Swapping residues in an antibody against a bacterial isomerase domain

The target was an Actinomycetes protein containing a mycothiol-dependent maleylpyruvate isomerase metal-binding domain: MSTVMELACAERADLAELLATLSPQQWASPSLCTGWTVKDVVAHVISYEELGVGGLLGRFAKGRVVNANQVGVEEYSSLTTQQLVDVLRAHLRPRGLTAAFGGMIGLVDTTIHHQDIRRALSLPRAVPAERLLRVLSLVQRNPRLGTPRRIRGLRLQANDIDWQCGHGLEVLGPGEALLMAITGRGDALGDLSGPGQPVLAARVGP

The starting antibody Fv, numbered sequentially along each chain, was: VH: EVQLVQSGAEVKKPGESLRISCKGSGYTFTKSPISWVRQMPGKGLEWMGRINPRRDEINYSPSFQGHVTLSADKSISTAYLQWSSLKASDTAIYYCARSEEGLLTVLGSWGQGTLVTVSS VL: DIQMTQSPSSLSASVGDRVTITCRASQSRNYYVNWYQQKPGKAPKLLIYATDTLQSGVPSRFSGRLSGTDFTLTISSLQPEDFATYYCQQLYGNTLTFGQGTKVEIK

Predicted structure:
């Protein structure tokens, strides 16, 4: 059984592999993250890896806690796409803030944003099952992602991996679609079915 | 070594009941769902449904919902496929198949098949 | 009725030939398929899962890939023991669905 950190490393490697194949047009395309291009999402993924204590204090001061992610995106905005890939490859193992809880933040953040890119570009993949199962388990009780509120009173059941969560009206579909919907991505709602799907859709929004 | 051993061939008349079995060994029975797959003479493969013994969870193909019953006995690592009233159109080979651990859609291990013949 | 379109339905080839079998899902949301081999009188055997991952013990002459909108199974150098029917399989909605099969005959 792989550790959370090992899964995070593997996910980052898979993302780097995808990014190495993208055209300039694909890098400039909108992602599922409103207001961010594919390039911006990648900048976000790597933005905390090279900071020390002083750098973290500076970023929080500029971003006022609420906007810290956008400050990171702006700080990396001058890098070329090749430079971003190089930084990601140099930091396959998460460190700094994204290494917290044995790599949990790195694994969850990278997996969700990898799918933000793939869905936006119509470049689907089969997310490795061990990784997907672990990420689903990690996000289901994470209030920072809004997941507990979105899934209250619902019974989520994956139809491609052996995972389920909760009690109530059933929401059924691929595990990746459940992951993306319960973390707020309305794009994934079309892949889900069951009497709970309209309830989840109302909570996720467009 | 994962093995799925199915009960022997059956010859039945329309209207009779039947239960066939699939005994698993070489893995933790509750960690992998068991699917049933029908193959009519000269035809392809048709998924009938799946039982997950860990969660007492059964999912039927729409084509088979209400026509068969899936069950399992965890104490003897055995899954069952059952008809309350057989029809001639039920004549087929029936396979059980174990899902790869954690993967519901990947049928990694298969039983040898049970031929069910239903004729007057 | 929600069967994957599998082509060809049958083929004949010589030992050593490169053989390609194609499977198109009926829905654009399918992002992987599995491939099974069934020899006459035997149970199906998993060859490839998740489009391109070989099952343990499967010879390296078998490969799978997604090319454009089509999933393919390729046998790079056909062997006498590869005479069989091959099935692709996907998840469509909440149902596992199989292609109609491709019978490969060795000449």
């Amino acid at each position: 059984m792989s550790t959370v950190m090992e899964l995070a490393c593997a996910e980052r490697a898979d993302l780097a592999e995808l990014l190495a194949t993208l055209s300039p047009q694909q890098w400039a395309s909108p992602s599922l993250c409103t207001g961010w291009t594919v390039k911006d999402v990648v900048a976000h993924v790597i933005s905390y890896e090279e900071l020390g204590v002083g750098g973290l204090l500076g970023r929080f001061a500029k971003g006022r806690v609420v906007n810290a992610n956008q400050v990171g995106v702006e700080e990396y905005s001058s890098l070329t796409t090749q430079q971003l890939v190089d930084v990601l490859r140099a930091h396959l193992r998460p460190r700094g803030l994204t290494a917290a809880f044995g790599g949990m933040i790195g694994l969850v953040d990278t997996t969700i944003h990898h799918q933000d890119i793939r869905r936006a570009l119509s470049l689907p993949r089969a997310v490795p099952a061990e990784r997907l199962l672990r990420v689903l388990s990690l996000v289901q009780r994470n209030p920072r992602l809004g997941t507990p509120r979105r899934i209250r009173g619902l019974r989520l059941q994956a139809n491609d991996i052996d995972w389920q969560c909760g009690h109530g009206l059933e929401v059924l579909g691929p595990g990746e679609a459940l992951l993306m919907a319960i973390t707020g991505r309305g794009d994934a709602l079309g892949d889900l079915s069951g009497p709970g799907q309209p309830v989840l859709a109302a909570r996720v929004g467009p | 070594e994962v093995q799925l051993v199915q009960s022997g061939a059956e010859v039945k008349k329309p209207g009779e009941s039947l239960r066939i079995s699939c005994k698993g060994s070489g893995y933790t029975f509750t960690k992998s769902p068991i699917s049933w797959v029908r193959q009519m003479p000269g035809k392809g493969l048709e998924w009938m449904g799946r039982i997950n013994p860990r969660r007492d969870e059964i999912n039927y193909s729409p084509s088979f919902q209400g026509h068969v019953t899936l069950s399992a006995d965890k104490s003897i690592s055995t899954a069952y496929l059952q008809w309350s009233s057989l029809k001639a159109s039920d004549t087929a080979i029936y396979y059980c198949a174990r899902s790869e651990e954690g993967l519901l859609t990947v049928l990694g291990s298969w039983g040898q098949g049970t031929l069910v013949t239903v004729s007057s | 009725d929600i069967q994957m379109t599998q082509s060809p339905s049958s083929l004949s080839a010589s030992v050593g030939d490169r053989v390609t079998i194609t499977c198109r899902a009926s829905q654009s949301r399918n992002y992987y398929v599995n491939w099974y081999q069934q020899k006459p009188g035997k149970a199906p055997k998993l060859l490839i899962y998740a489009t391109d991952t070989l099952q343990s013990g499967v010879p390296s002459r078998f490969s799978g890939r997604l090319s454009g909108t089509d999933f393919t199974l390729t046998i790079s150098s056909l062997q006498p023991e590869d005479f069989a029917t091959y099935y692709c399989q996907q998840l469509y909605g909440n149902t596992l669905t199989f292609g109609q099969g491709t019978k490969v005959e060795i000449k």

Nothing was measured in a lab: the structures were predicted, and each effect was judged by a computed score.

The first variant was VH T105I/VL L91G. VH Thr105, in CDR-H3, rested against the target's Asp160, and VL Leu91, in CDR-L3, against Asn159 and Asp160. The pair was predicted to be strongly deleterious, with no reliable binding pose, so the starting antibody remained the working design. Glycine may have left a hollow beside this target loop, or the larger isoleucine may have crowded it.

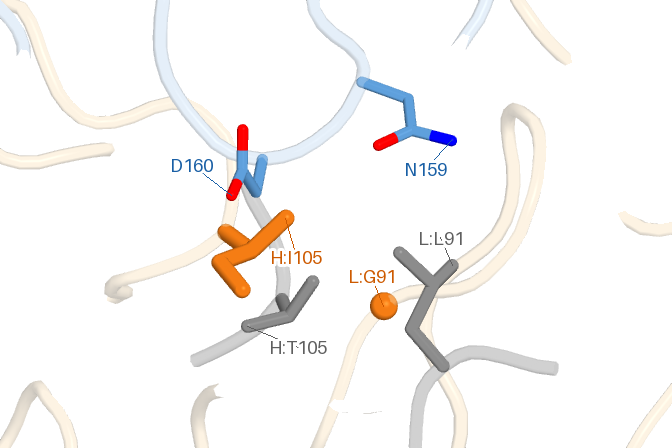
VH T105I/VL L91G beside target Asn159 and Asp160, with old side chains gray, new ones orange and target residues blue. These views use one predicted model apiece and draw its polar contacts as dashes; the text counts only contacts that most of the models share.

Next came VH L104I/VL R29E. VH Leu104 lay along target residues Asn159 to Asp162, with a backbone hydrogen bond to Asp160, while VL Arg29, in CDR-L1, made a salt bridge to the target's Asp191. The calculation heavily disfavored this variant and could not place it with confidence. Glutamate would be expected to repel Asp191, and isoleucine, which branches close to the backbone, might fit the loop poorly.

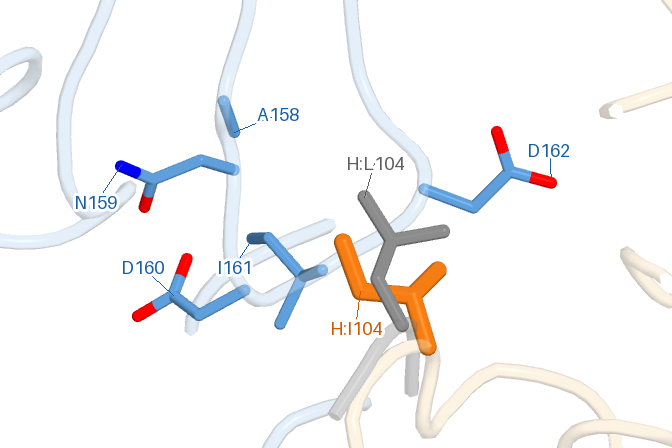
VH L104I on the earlier pose, with target Ala158 to Asp162.

VH N59V/VL R29D changed a CDR-H2 asparagine with no consistent target contact, along with the arginine paired to the target's Asp191. It was far inferior by the score, and its position on the target was uncertain. An acid facing another acid was again a plausible cause, though the valine could also have contributed.

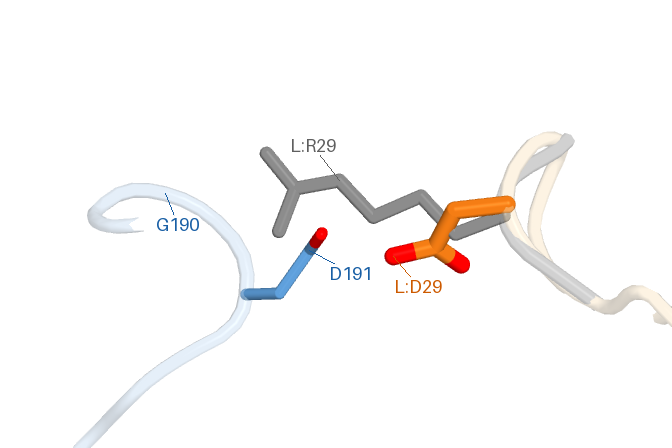
VL R29D on the earlier pose, near target Gly190 and Asp191.

In VL D52Y/L91V, the old CDR-L2 aspartate had no lasting target contact, and the leucine touched the target's Asn159 and Asp160. This variant was predicted to be beneficial and became the working design. VL Tyr52 reached the target's Ala126, while VL Val91 touched only Asn159. The added surface might have helped, as might a smaller side chain at VL 91 that, unlike glycine, still offered some packing.

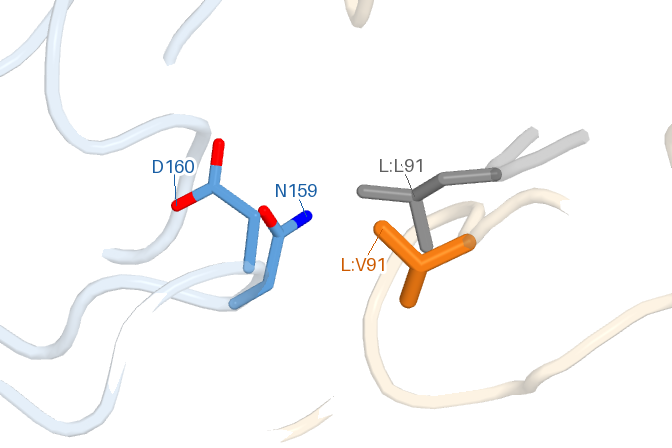
VL L91V beside target Asn159 and Asp160.

VH L104H/VL R29K followed. The leucine still covered target Asn159 to Asp162, and the arginine now bridged to both Asp187 and Asp191 of the target, close to its like-charged Arg119. The swaps were predicted to destabilize the complex severely, and no dependable pose emerged. Lysine kept the charge but lacked arginine's broad hydrogen-bonding head, and histidine put a polar ring where a nonpolar side chain had fitted. Either could have mattered.

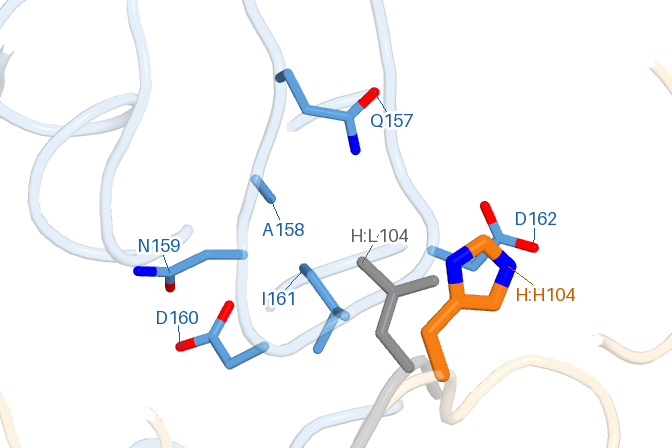
VH L104H on the earlier pose, with target Gln157 to Asp162.

VH R55Y/VL R29Q replaced two arginines. VH Arg55, in CDR-H2, formed a salt bridge with the target's Asp162 and both touched and hydrogen-bonded to Gln164, while VL Arg29 engaged Asp187 and Asp191. By the score, the variant was much inferior, with no trustworthy docking. Neutral side chains cannot form salt bridges, so it probably lost charge pairing at two separate places.

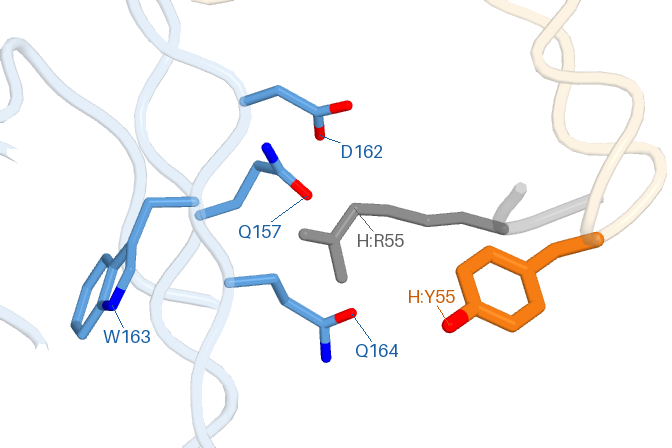
VH R55Y on the earlier pose, near target Gln157, Asp162, Trp163 and Gln164.

VH R54K/R55Y altered neighboring arginines that both paired with the target's Asp162, the second also contacting Gln164. The calculation strongly disfavored it and left the pose unresolved. Lysine preserved a positive charge whereas tyrosine did not, and both variants containing VH R55Y had fared badly, making that swap the likelier cause.

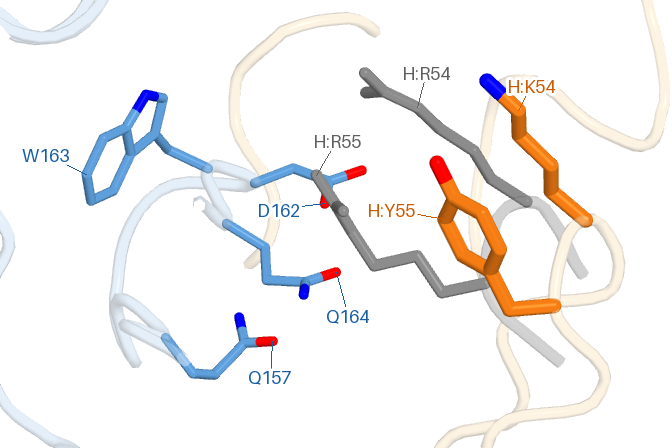
VH R54K/R55Y on the earlier pose, near target Gln157, Asp162, Trp163 and Gln164.

VL Y32L/Y52H exchanged two tyrosines. VL Tyr32, in CDR-L1, leaned on the target's Ala126, Ala129 and Asp160 and hydrogen-bonded to the backbone of Val127, whereas VL Tyr52 touched only Ala126. The change was predicted to be highly deleterious, and no convincing pose was found. Leucine has neither the ring nor the hydroxyl of VL Tyr32, which suggested that the greater loss lay there.

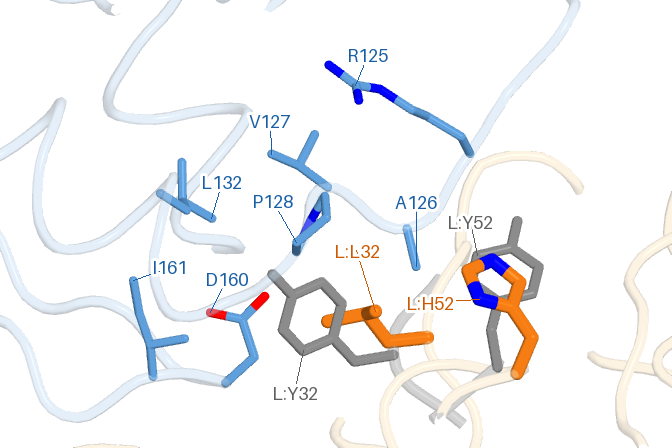
VL Y32L/Y52H on the earlier pose, with target Arg125 to Pro128, Asp160 and Ile161.

VH L104I/VL G93S combined a swap of the leucine spanning target Asn159 to Asp162 with one of a CDR-L3 glycine whose backbone hydrogen-bonded to Asn159. It came out far inferior by the score, without a credible docked structure. Isoleucine had now appeared in two poor variants, hinting that shape mattered at VH 104, but serine might also have disturbed the backbone at VL 93.

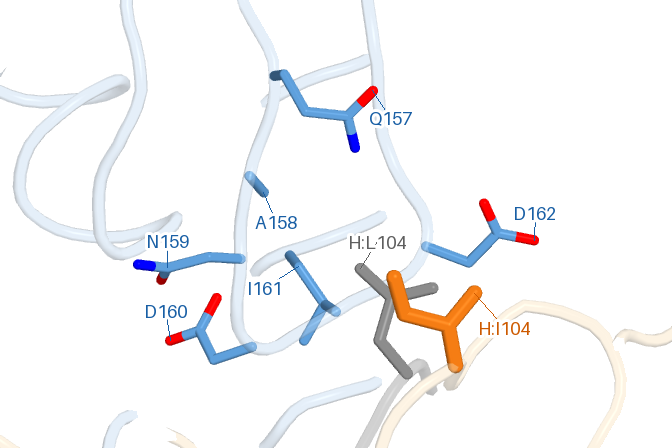
VH L104I with target Gln157 to Asp162.

In VH R54K/VL T51N, the original arginine made a salt bridge to the target's Asp162, and the CDR-L2 threonine only grazed Ala126. A large destabilization of the complex was predicted, and the antibody could not be positioned reliably. The contacts did not readily explain so large an effect from two mild swaps.

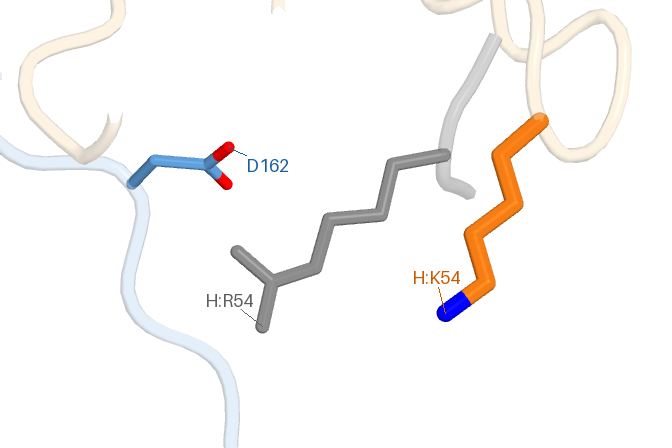
VH R54K on the earlier pose, beside target Asp162.

VH T105V/VL Y52D changed the threonine lying against the target's Asp160 and returned the tyrosine on Ala126 to its original aspartate. The calculation favored this variant, and it became the working design, with VL L91V retained. VH Val105 still touched Asp160, and VL Asp52 made no regular contact. Elsewhere, VH Arg55 gained a hydrogen bond to the target's Asp162 backbone, and VL Asn30 now touched and hydrogen-bonded to Asp160. Valine nearly matches threonine in shape, so it may have settled the loop without isoleucine's extra bulk. VL Tyr52 was evidently dispensable here.

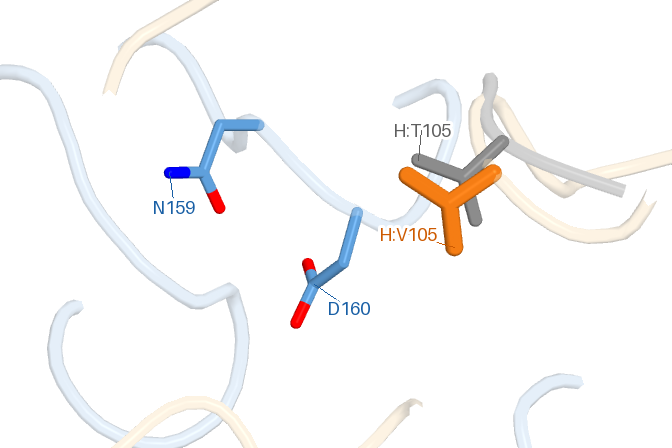
VH T105V beside target Asn159 and Asp160.

Then came VH R55Q/VL Y32I. The arginine held the target's Asp162 by both side chain and backbone and touched Gln164. The tyrosine contacted Ala126, Asp160 and Ile161 and hydrogen-bonded to the backbones of Val127 and Ala129. Together the swaps were predicted to be very deleterious. VH Gln55 made only a hydrogen bond to Gln164, and VL Ile32 touched only Asp160. VH Asn52 also lost its bond to Asp162, VL Asn30 its bond to Asn159, and VH Leu103 its contact with Ile161, suggesting that the whole interface had loosened.

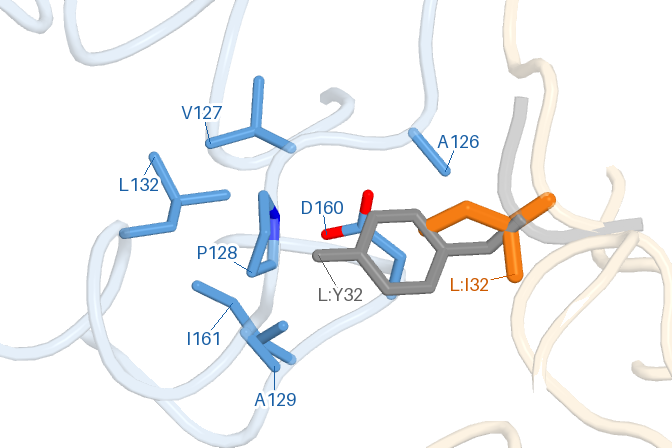
VL Y32I with target Ala126 to Ala129, Leu132, Asp160 and Ile161.

VH L104R/VL Y32K placed positive charges at the leucine along target Asn159 to Asp162 and at the tyrosine linking the target's Ala126 and Asp160 loops. The variant was sharply disfavored by the calculation and had no well-defined pose. Despite the nearby aspartates, these sites appeared to need close packing more than charge.

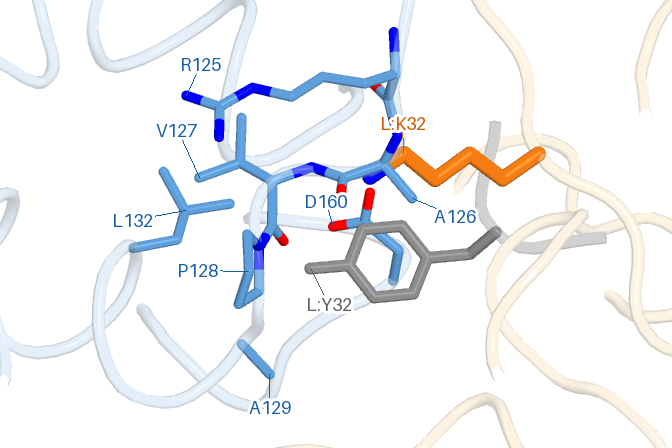
VL Y32K on the earlier pose, with target Arg125 to Ala129, Leu132 and Asp160.

VH R54K/V106A involved an arginine bonded to the side chain and backbone of the target's Asp162, and a CDR-H3 valine without persistent target contact. This pair was predicted to stabilize the complex and was adopted as the working design. VH Lys54 only brushed Asp162, and VH Ala106 had no sustained contact, so the contacts did not account for the gain. Alanine may have eased the conformation of CDR-H3. Since R54K had also appeared in two poor variants, its effect probably depended on the accompanying residues.

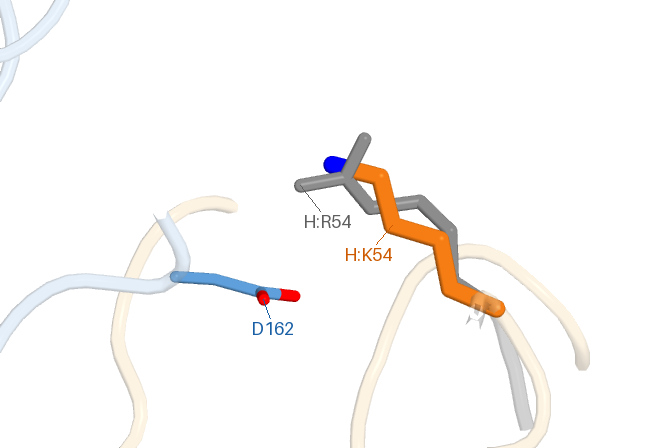
VH R54K beside target Asp162.

VL R29M/Y31N replaced the arginine paired with the target's Asp191 and a CDR-L1 tyrosine resting on Pro124 and Ala126. It was inferior by the score, though less drastically than the earlier losses. VL Met29 found no stable partner, while VL Asn31 touched the target's Arg125 and Ala126 and hydrogen-bonded to the Arg125 backbone. VH Glu57 lost a hydrogen bond to Gln164. The new contacts apparently did not make up for the missing salt bridge and ring.

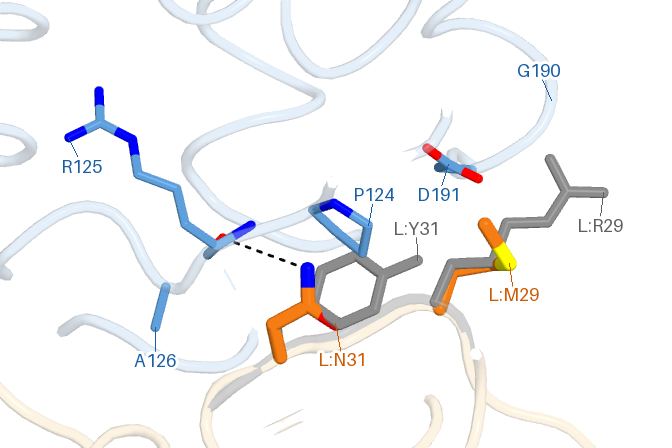
VL R29M/Y31N near target Pro124 to Ala126, Gly190 and Asp191.

In VH G102R/VL N30I, the CDR-H3 glycine shared a backbone hydrogen bond with the target's Asp162, and the CDR-L1 asparagine hydrogen-bonded to Asn159 and Asp160 and touched Pro174. The variant was predicted to destabilize the complex greatly. VH Arg102 kept the backbone bond, touched the target's Leu133 and made a salt bridge to Glu130, but VL Ile30 lost the asparagine's contacts. VL Tyr31 left Ala126, VL Tyr32 lost its bond to Val127, and VH Glu57 its bond to Gln164. The new salt bridge was probably outweighed by the disruption of CDR-L1, which either swap could have caused.

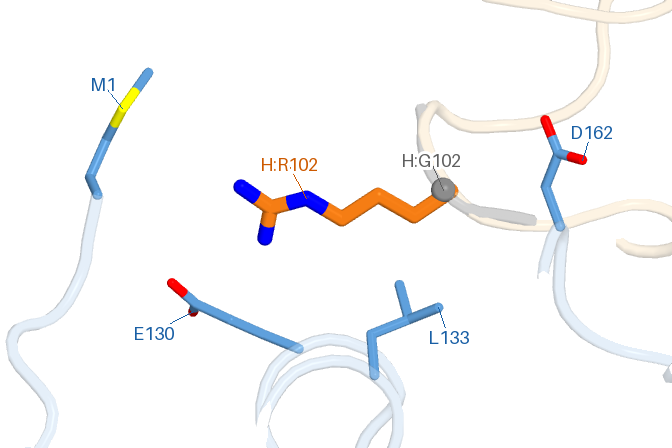
VH G102R near target Glu130, Leu133 and Asp162.

The best design overall carried VH R54K/T105V/V106A and VL L91V. It was far superior to the start by the score and had a confidently predicted interface: VH: EVQLVQSGAEVKKPGESLRISCKGSGYTFTKSPISWVRQMPGKGLEWMGRINPKRDEINYSPSFQGHVTLSADKSISTAYLQWSSLKASDTAIYYCARSEEGLLVALGSWGQGTLVTVSS VL: DIQMTQSPSSLSASVGDRVTITCRASQSRNYYVNWYQQKPGKAPKLLIYATDTLQSGVPSRFSGRLSGTDFTLTISSLQPEDFATYYCQQVYGNTLTFGQGTKVEIK

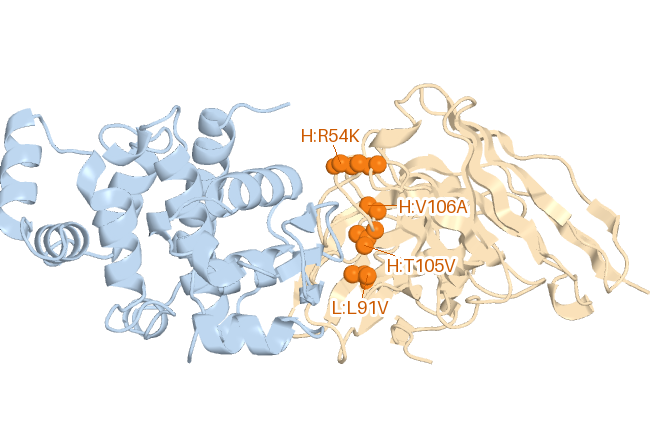
The final complex, with the target pale blue, the binder pale orange and the changed side chains as orange spheres.

The predictions favored a close grip on the target's loop from Asn159 to Asp162. That meant leucine at VH 104, backbone hydrogen bonds from VH Leu104, VH Gly102 and VL Gly93, and compact valines at VH 105 and VL 91. Polar partners completed the hold, with VL Asn30 on Asn159 and Asp160, and VH Asn52 and Arg55 on Asp162. Alongside, the target's stretch from Pro124 to Ala129 suited tyrosines at VL 31 and 32, the latter also bonding to its backbone. At the edges, the preferred designs matched charges, pairing VL Arg29 with the target's Asp191 and VH Glu57 with Arg155.

The calculations argued against replacing VH Leu104, VH Arg55, VL Arg29 or VL Tyr32, even with similar side chains, and against gaining a peripheral contact at the cost of central ones. Room for change appeared in modest swaps at VH 54, 105 and 106 and VL 91. Because every variant carried two swaps, these preferences remained inferences about the individual residues.